Recognition of BtrV by an antibody Fv

The target was the bacterial putative anti-sigma factor antagonist BtrV: MTEGLKLTVDRRSGLAVLYTDGYINNQGGEEIARAAYELIDQGYTRLLLNLHGTKIINSIGISILIEIIERMLQIDGRLGFCALTPTIEKTFHIMGLAQYAGIFPDETAAIAALAPGP

The starting Fv, with heavy (H:) and light (L:) chains each numbered sequentially, was: VH: EVQLVQSGAEVKKPGESLKISCKGSGYSFTLFYIGWVRQMPGKGLEWMGIISPSDSETRYSPSFQGQVTISADKSITTAYLQWSSLKASDTAMYYCARILNLPIPIPDGLWGQGTLVTVSS VL: DIVMTQTPLSSPVTLGQPASISCRSSQSILEVLDFKLLSWLQQRPGQPPRLLIYEISERFSGVPDRFSGSGAGTDFTLKISRVEAEDVGVYYCMQSSQLPVTFGGGTKVEIK

Modelled complex:
């Protein structure tokens, strides 16, 4: 039996990082969205999704991630992704998501770009 | 709330024009396509075509090419389905659906409530 | 165009018993960007279609676990393990791996 997505959150000064482990399907996407919206309600305007534990994302999972991107745009926040597999990264670029969210090669680069300035 | 809300039911005569609407709200309208589906009375579902609201590019199913016009106005987050001259055979329920912006369109589960169009002589 | 053939056309079922709906495509349903582009829609009487199963076997949000999808290539199946009164309606398979998007002819599930 496949377990649901495991999600952990690391709250940093001015930035929250969400770590995914598992399949980003409808259920997994909803868990990410719930966590992201809760962080937004808590005042975070900088979020990073680290997909280091995610090998597969499906069509409904992507639709939900697009809705999270939309919410961040509405609050003039910044959303980033890192640790994407090559297939997931290619899909995000084909869909034009790089225009609306940062796509970074690793967490260090993502934090440098998203964290409030020095 | 993310939703697609369609215009109300229409009763028309053959030869009249008609434009029905599908308004998207609660999401970035230009990040998705909108597709149209016809369901004739007592029949199954038929794919009519899709539109990219960001650039108004449309693709029609071959059986609907030249029969209807699909359009969108992104400034009011609305897609349209339009006939210049209705026929009795256009009597059907029409649904819009949100479509992922990929090389092959994938409906993502968001549907409008439907618009019943009745064309009677 | 990929022709989707559903059987049976009508499936009268006793409450609590299983139902099985078959969908056969005229060509293999190929992956696009690793998406498995075969879905099942449910249309209850008087309602718009709703997404039930996507990517062959994934349940959409709010869909009970008594619904399951399976299949590969040209042969796909939707199963309802225990039919309930709210499951009455017409079920459609849908492919979007190749344009135009095409639907099966529908299977009406009824309580007998």
């Amino acid at each position: 039996m496949t377990e649901g997505l495991k999600l952990t959150v690391d709250r940093r000064s001015g930035l929250a990082v969400l770590y995914t482990d598992g399949y980003i399907n409808n259920q997994g996407g909803e868990e990410i969205a719930r966590a992201a919206y809760e962080l937004i309600d808590q005042g975070y305007t900088r979020l990073l999704l680290n997909l280091h534990g995610t090998k597969i994302i499906n069509s409904i999972g992507i639709s939900i991630l697009i809705e999270i991107i939309e919410r961040m745009l509405q609050i003039d926040g910044r959303l980033g992704f890192c640790a994407l597999t090559p297939t997931i990264e290619k899909t995000f670029h084909i869909m034009g998501l790089a225009q609306y969210a940062g796509i970074f090669p690793d967490e260090t680069a993502a934090i440098a770009a998203l964290a409030p300035g020095p | 709330e993310v939703q697609l809300v369609q215009s109300g039911a229409e009763v028309k005569k053959p030869g009249e024009s008609l434009k029905i609407s599908c308004k998207g709200s609660g999401y970035s309208f230009t990040l998705f396509y909108i597709g149209w589906v016809r369901q004739m009375p007592g029949k199954g579902l038929e794919w009519m075509g899709i539109i990219s609201p960001s650039d108004s590019e449309t693709r029609y199913s071959p059986s609907f090419q030249g029969q209807v016009t699909i359009s969108a106005d992104k400034s009011i987050t609305t897609a349209y389905l339009q006939w210049s001259s209705l026929k009795a055979s256009d009597t059907a329920m029409y649904y819009c659906a949100r479509i992922l912006n990929l090389p092959i369109p994938i409906p993502d589960g968001l549907w409008g409530q439907g618009t019943l169009v009745t064309v009677s002589s | 165009d990929i022709v989707m053939t559903q059987t049976p056309l009508s499936s009268p079922v006793t409450l609590g018993q299983p139902a099985s709906i078959s969908c056969r495509s005229s060509q293999s349903i190929l992956e696009v960007l690793d998406f498995k582009l075969l879905s099942w829609l449910q249309q209850r009487p008087g309602q718009p279609p709703r997404l039930l199963i996507y990517e062959i076997s994934e349940r959409f949000s709010g869909v009970p676990d008594r619904f399951s999808g399976s299949g590969a290539g040209t042969d796909f199946t939707l199963k309802i393990s225990r039919v309930e009164a709210e499951d009455v309606g017409v079920y459609y398979c849908m492919q979007s791996s190749q344009l135009p998007v095409t639907f099966g002819g529908g299977t009406k599930v009824e309580i007998k």

None of these binders was made or assayed, so all structures and binding effects are computed predictions.

The first candidate had leucine in place of H:Ile99, a CDR-H3 residue with no lasting contact with the target. After this mutation, the binder was predicted to bind about as before. The leucine also made no steady contact, and H:Asp108 stopped packing against target Ser63. Exchanging similar aliphatic side chains seemed to matter little here, and the baseline was unchanged.

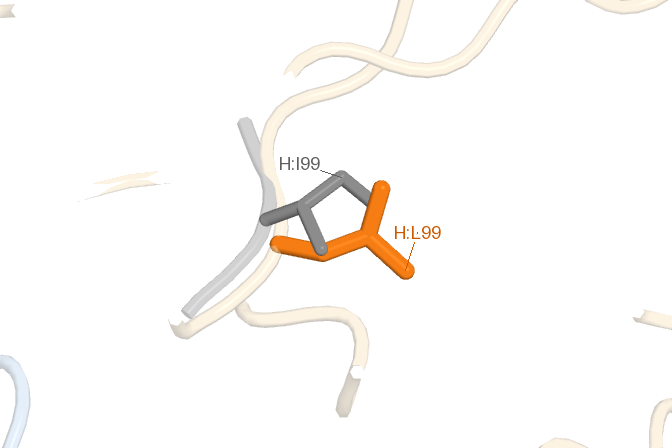
Leucine (orange) in place of H:Ile99 (gray), with no target residue (blue in the close-ups) near enough to be drawn. The close-ups each come from a single predicted structure, whose polar contacts are dashed; some don't hold up in repeat predictions, and the text doesn't count them.

Leucine was next put in place of H:Pro53, in CDR-H2, which likewise did not engage the target. With this mutation, the binder was expected to bind more avidly, and the candidate became the baseline. The leucine gained no contact itself, but in CDR-H1, H:Ser28 reached target Gln74, while H:Leu31 packed against target Glu70 and hydrogen-bonded to it through its own backbone. L:Glu55 lost its packing against target Asn58. Replacing the rigid proline may have let the neighboring loop settle against the target helix.

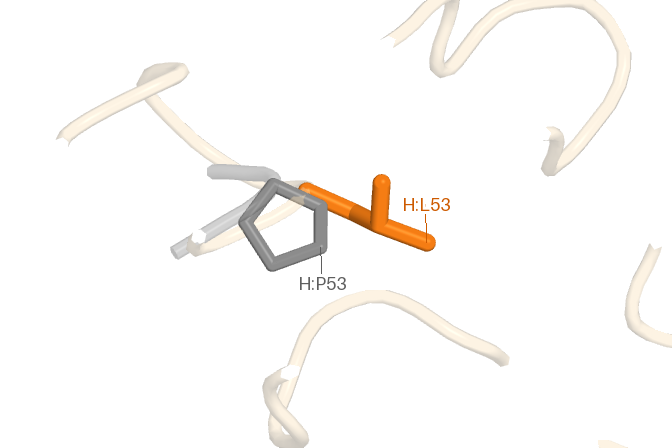
Leucine in place of H:Pro53, with the earlier binder laid onto the new pose and no target residue close enough to show.

Histidine was then tried in place of H:Leu31, which lay against target Ile66, Glu70 and Tyr100. When it was introduced, the computed verdict was impaired binding, so leucine stayed. The histidine kept only the packing against Glu70, without the backbone hydrogen bond. H:Ser28, H:Phe32 and H:Arg98 also lost contacts, although L:Tyr54 gained a hydrogen bond to target Asn26. A flat, polar ring probably suited the nonpolar surface of Ile66 and Tyr100 less well than leucine did.

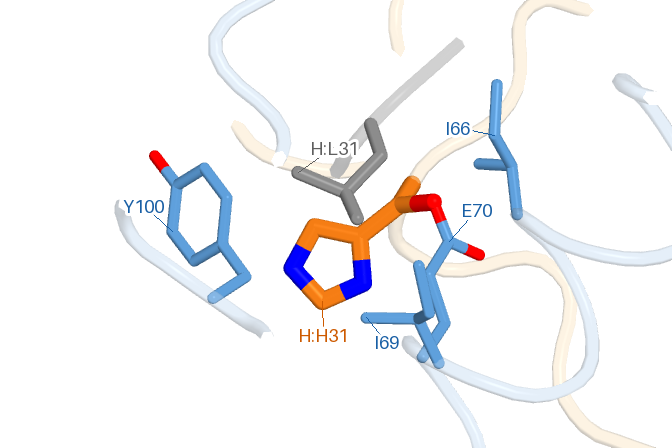
Histidine in place of H:Leu31, beside target Ile66, Ile69, Glu70 and Tyr100.

Another candidate had arginine in place of H:Leu31, at the same patch. Once this mutation was made, the modelled interaction was undermined, and leucine was again retained. The arginine lay against target Tyr100 and hydrogen-bonded to the backbone of target Met95, but gave up Ile66 and Glu70, while H:Ser28 and H:Phe32 again lost contacts. Both replacements had abandoned target Ile66, which suggested that a new polar bond could not make up for a well-fitted aliphatic side chain.

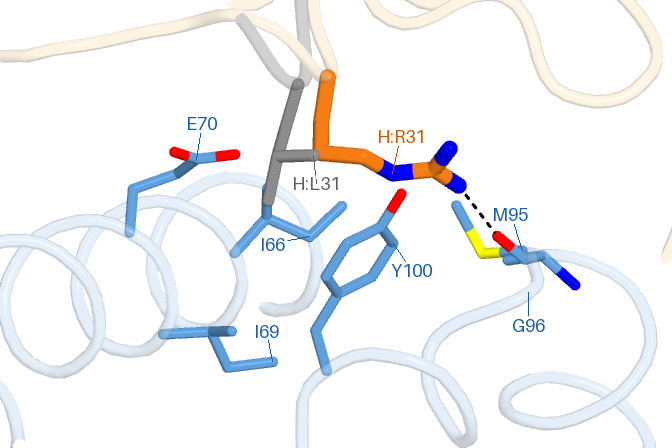
Arginine in place of H:Leu31, with target Ile66, Ile69, Glu70, Met95, Gly96 and Tyr100.

In CDR-L2, threonine was put in place of L:Glu55, which hydrogen-bonded to both the side chain and the backbone of target Ser59. After this mutation, the binder was predicted to bind far more loosely, and the glutamate was kept. No reliable pose emerged from which to read new contacts. Threonine, short and uncharged, probably could not reproduce the carboxylate's hold on the serine.

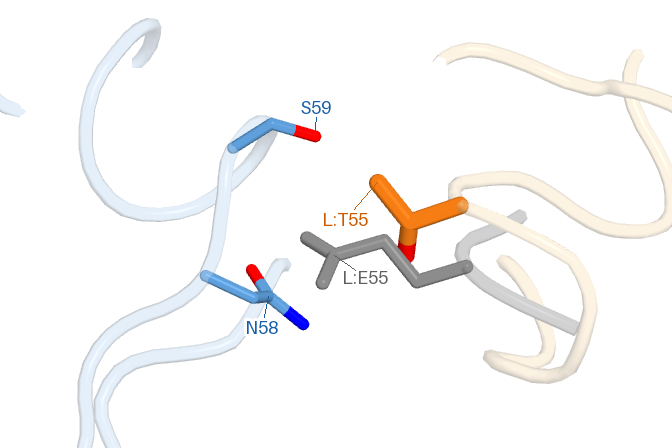
Threonine in place of L:Glu55, near target Asn58 and Ser59.

Aspartate was tried in place of H:Leu100, a CDR-H3 residue resting against target Ser59, Ser63 and Met95. With aspartate there, the binder was expected to bind much less avidly, and the baseline stood. This complex could not be modelled with confidence either. The likely cost was twofold: nonpolar packing was removed, and a charge was placed where it would have to shed water with no positive target residue to meet it.

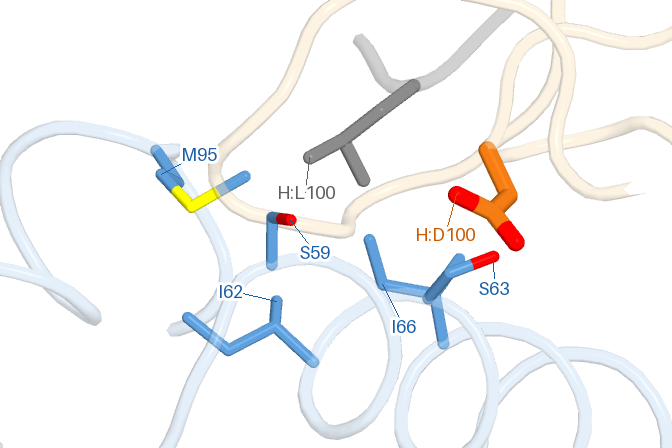
Aspartate in place of H:Leu100, laid onto the earlier pose among target Ser59, Ile62, Ser63, Ile66 and Met95.

Further along CDR-H3, phenylalanine was put in place of H:Pro107, which had no persistent target contact. When it was introduced, the predicted verdict was improvement, and it joined H:Leu53 in the baseline. The ring only grazed target Ile60, while H:Ser28 parted from target Gln74 and H:Phe32 from target Ser63. These contacts did not explain the gain, which may have come from a change in the loop's shape or internal packing.

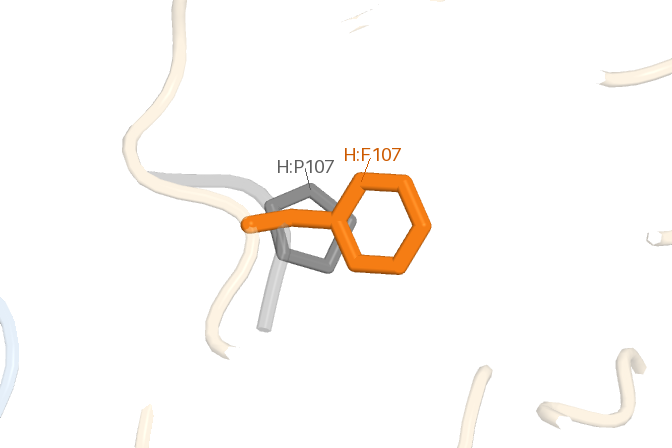
Phenylalanine in place of H:Pro107, with no target residue near enough to be drawn.

The next candidate had arginine in place of H:Ser28, which just brushed target Glu70. Once this mutation was made, the computed interaction was preserved at about the baseline level, and the arginine was not adopted. It packed against target Gln74, and H:Asp108 no longer sat near the like charge of target Glu67. A flexible side chain resting on a polar residue apparently added little.

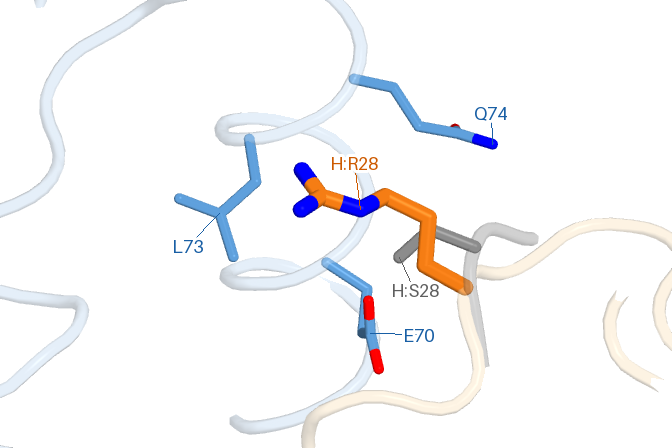
Arginine in place of H:Ser28, beside target Glu70, Leu73 and Gln74.

Methionine was put in place of L:Tyr54, a framework residue that lay against target Asn26, Asn58 and Ile60 and hydrogen-bonded to Asn58 and the backbone of Asn26. After this mutation, the binder was predicted to bind far more loosely, so tyrosine remained. Methionine kept only the contact with Ile60. L:Glu55 lost its packing against target Ser59 and L:Ser61 its backbone hydrogen bond to Asn26, though H:Ser28 picked up target Glu67. Tyrosine seemed to supply both a rigid packing surface and a hydroxyl for the asparagines, neither of which methionine could offer.

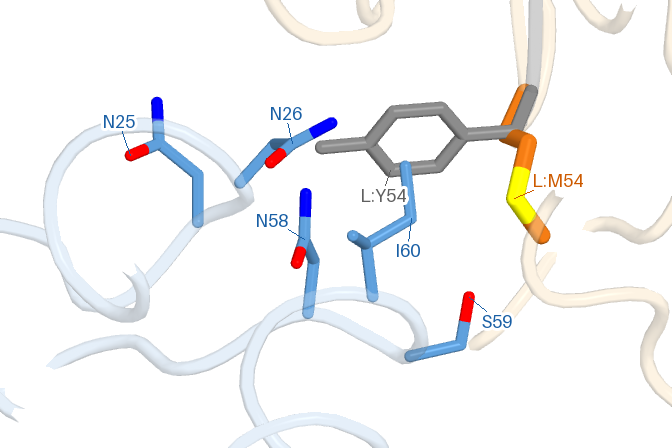
Methionine in place of L:Tyr54, with target Asn25, Asn26, Asn58, Ser59 and Ile60.

In CDR-L1, arginine was tried in place of L:Leu33, which rested on target Ile94. With this mutation, the binder was expected to bind less avidly, and leucine was kept. The arginine still touched Ile94 and added a hydrogen bond to its backbone. Elsewhere, H:Ser28 met target Glu70 and H:Asp108 drew away from target Glu67, but L:Phe60 lost target Ile60. As at H:Leu31, a backbone hydrogen bond probably did not repay the cost of bringing a charge to a nonpolar patch.

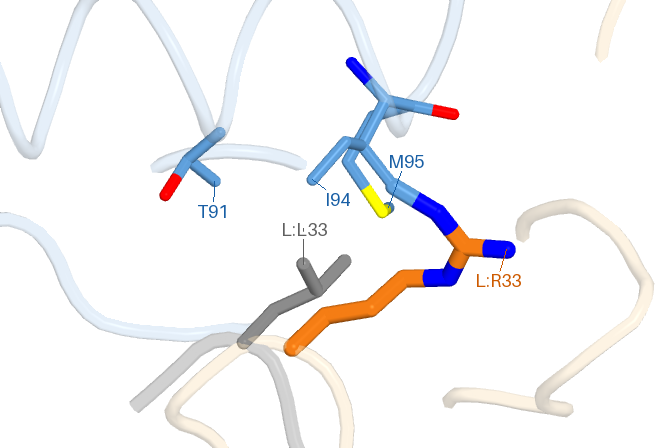
Arginine in place of L:Leu33, near target Thr91, Ile94 and Met95.

Leucine was then put in place of H:Asn101, a CDR-H3 residue that touched target Met95 and hydrogen-bonded to its backbone. When it was introduced, the computed verdict was essentially no change, and the baseline held. The leucine made no lasting target contact, so the asparagine's contacts appeared to bring little net benefit.

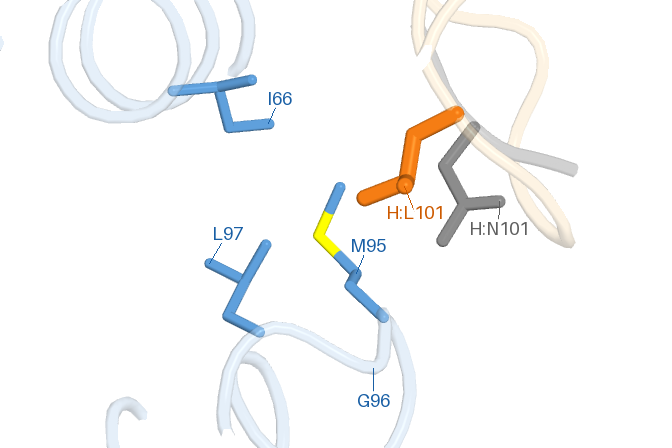
Leucine in place of H:Asn101, with target Ile66, Met95, Gly96 and Leu97.

In CDR-H1, serine was tried in place of H:Tyr33, which had no steady hold on the target. Once this mutation was made, the modelled interaction was strengthened, and serine entered the baseline. It made no steady contact either, but nearby H:Thr30 gained a hydrogen bond to target Glu70, perhaps because removing the bulky ring let the loop shift. H:Asp108 also moved clear of target Glu67, although that had happened in earlier candidates without improvement.

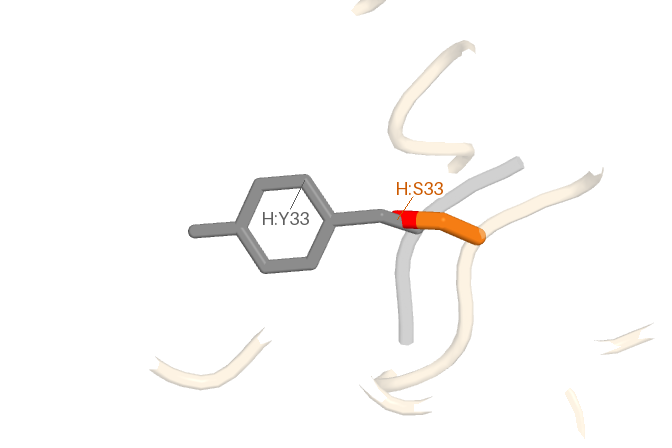
Serine in place of H:Tyr33, with no target residue close enough to show.

In CDR-L3, alanine was put in place of L:Ser96, which did not consistently touch the target. After this mutation, the binder was predicted to bind more loosely, and serine was retained. The alanine gained no contact, and L:Leu33 lost its packing against target Met95. The serine hydroxyl may have helped to position the light-chain loops.

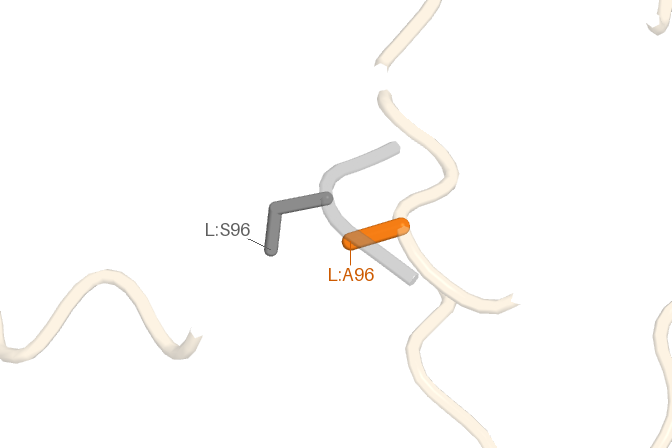
Alanine in place of L:Ser96, with the target too distant to be drawn.

In the same loop, valine was tried in place of L:Leu99, also without a stable target contact. With valine there, the binder was expected to bind less avidly, and the baseline was kept. The valine did not engage the target, and H:Thr30 lost its hydrogen bonding to target Glu70. The smaller side chain may have altered packing between the two antibody chains, but the contacts did not establish a link.

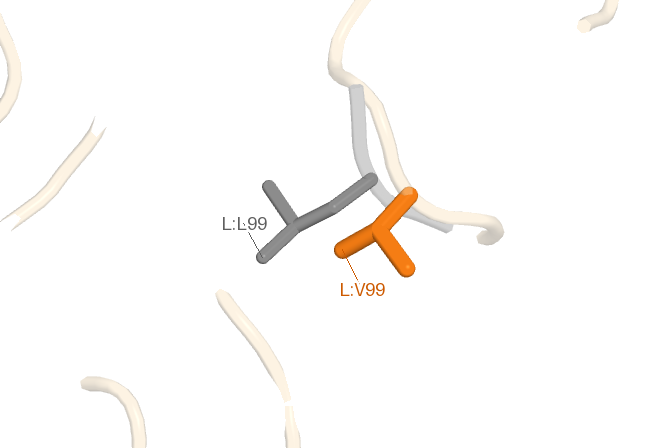
Valine in place of L:Leu99, with no target residue near enough to appear.

The best design therefore had leucine in place of H:Pro53, phenylalanine in place of H:Pro107 and serine in place of H:Tyr33. Its interface was modelled with confidence, and it was predicted to bind far better than the starting Fv.

Its sequence was: VH: EVQLVQSGAEVKKPGESLKISCKGSGYSFTLFSIGWVRQMPGKGLEWMGIISLSDSETRYSPSFQGQVTISADKSITTAYLQWSSLKASDTAMYYCARILNLPIPIFDGLWGQGTLVTVSS VL: DIVMTQTPLSSPVTLGQPASISCRSSQSILEVLDFKLLSWLQQRPGQPPRLLIYEISERFSGVPDRFSGSGAGTDFTLKISRVEAEDVGVYYCMQSSQLPVTFGGGTKVEIK

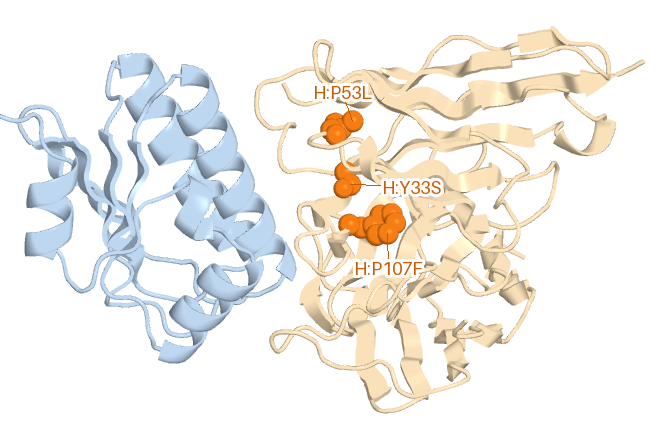
The whole final complex, with the target pale blue, the binder pale orange and the side chains that differ from the start as orange spheres.

Against BtrV, the predictions favored precise polar partners around target Asn26, Asn58 and Ser59, namely the ring and hydroxyl of L:Tyr54 and the carboxylate of L:Glu55. On the neighboring helices they favored aliphatic side chains: H:Leu100 against target Ser63 and Ile66, H:Leu31 against Ile66 and Tyr100, and L:Leu33 against Ile94 and Met95. The best design also kept a salt bridge from H:Arg98 to target Glu67 and aromatic packing by H:Phe32, L:Phe35 and L:Phe60, though these positions were never varied.

The predicted gains all came from positions with little or no direct contact, and those at H:Leu53 and H:Ser33 coincided with new hydrogen bonding from CDR-H1 to target Glu70. The predictions thus favored keeping the principal contacts while adjusting the heavy-chain loops around them. They disfavored polar or charged replacements for the contacting leucines, loss of the hydrogen-bonding groups of L:Tyr54 and L:Glu55, and trimming of L:Ser96 or L:Leu99.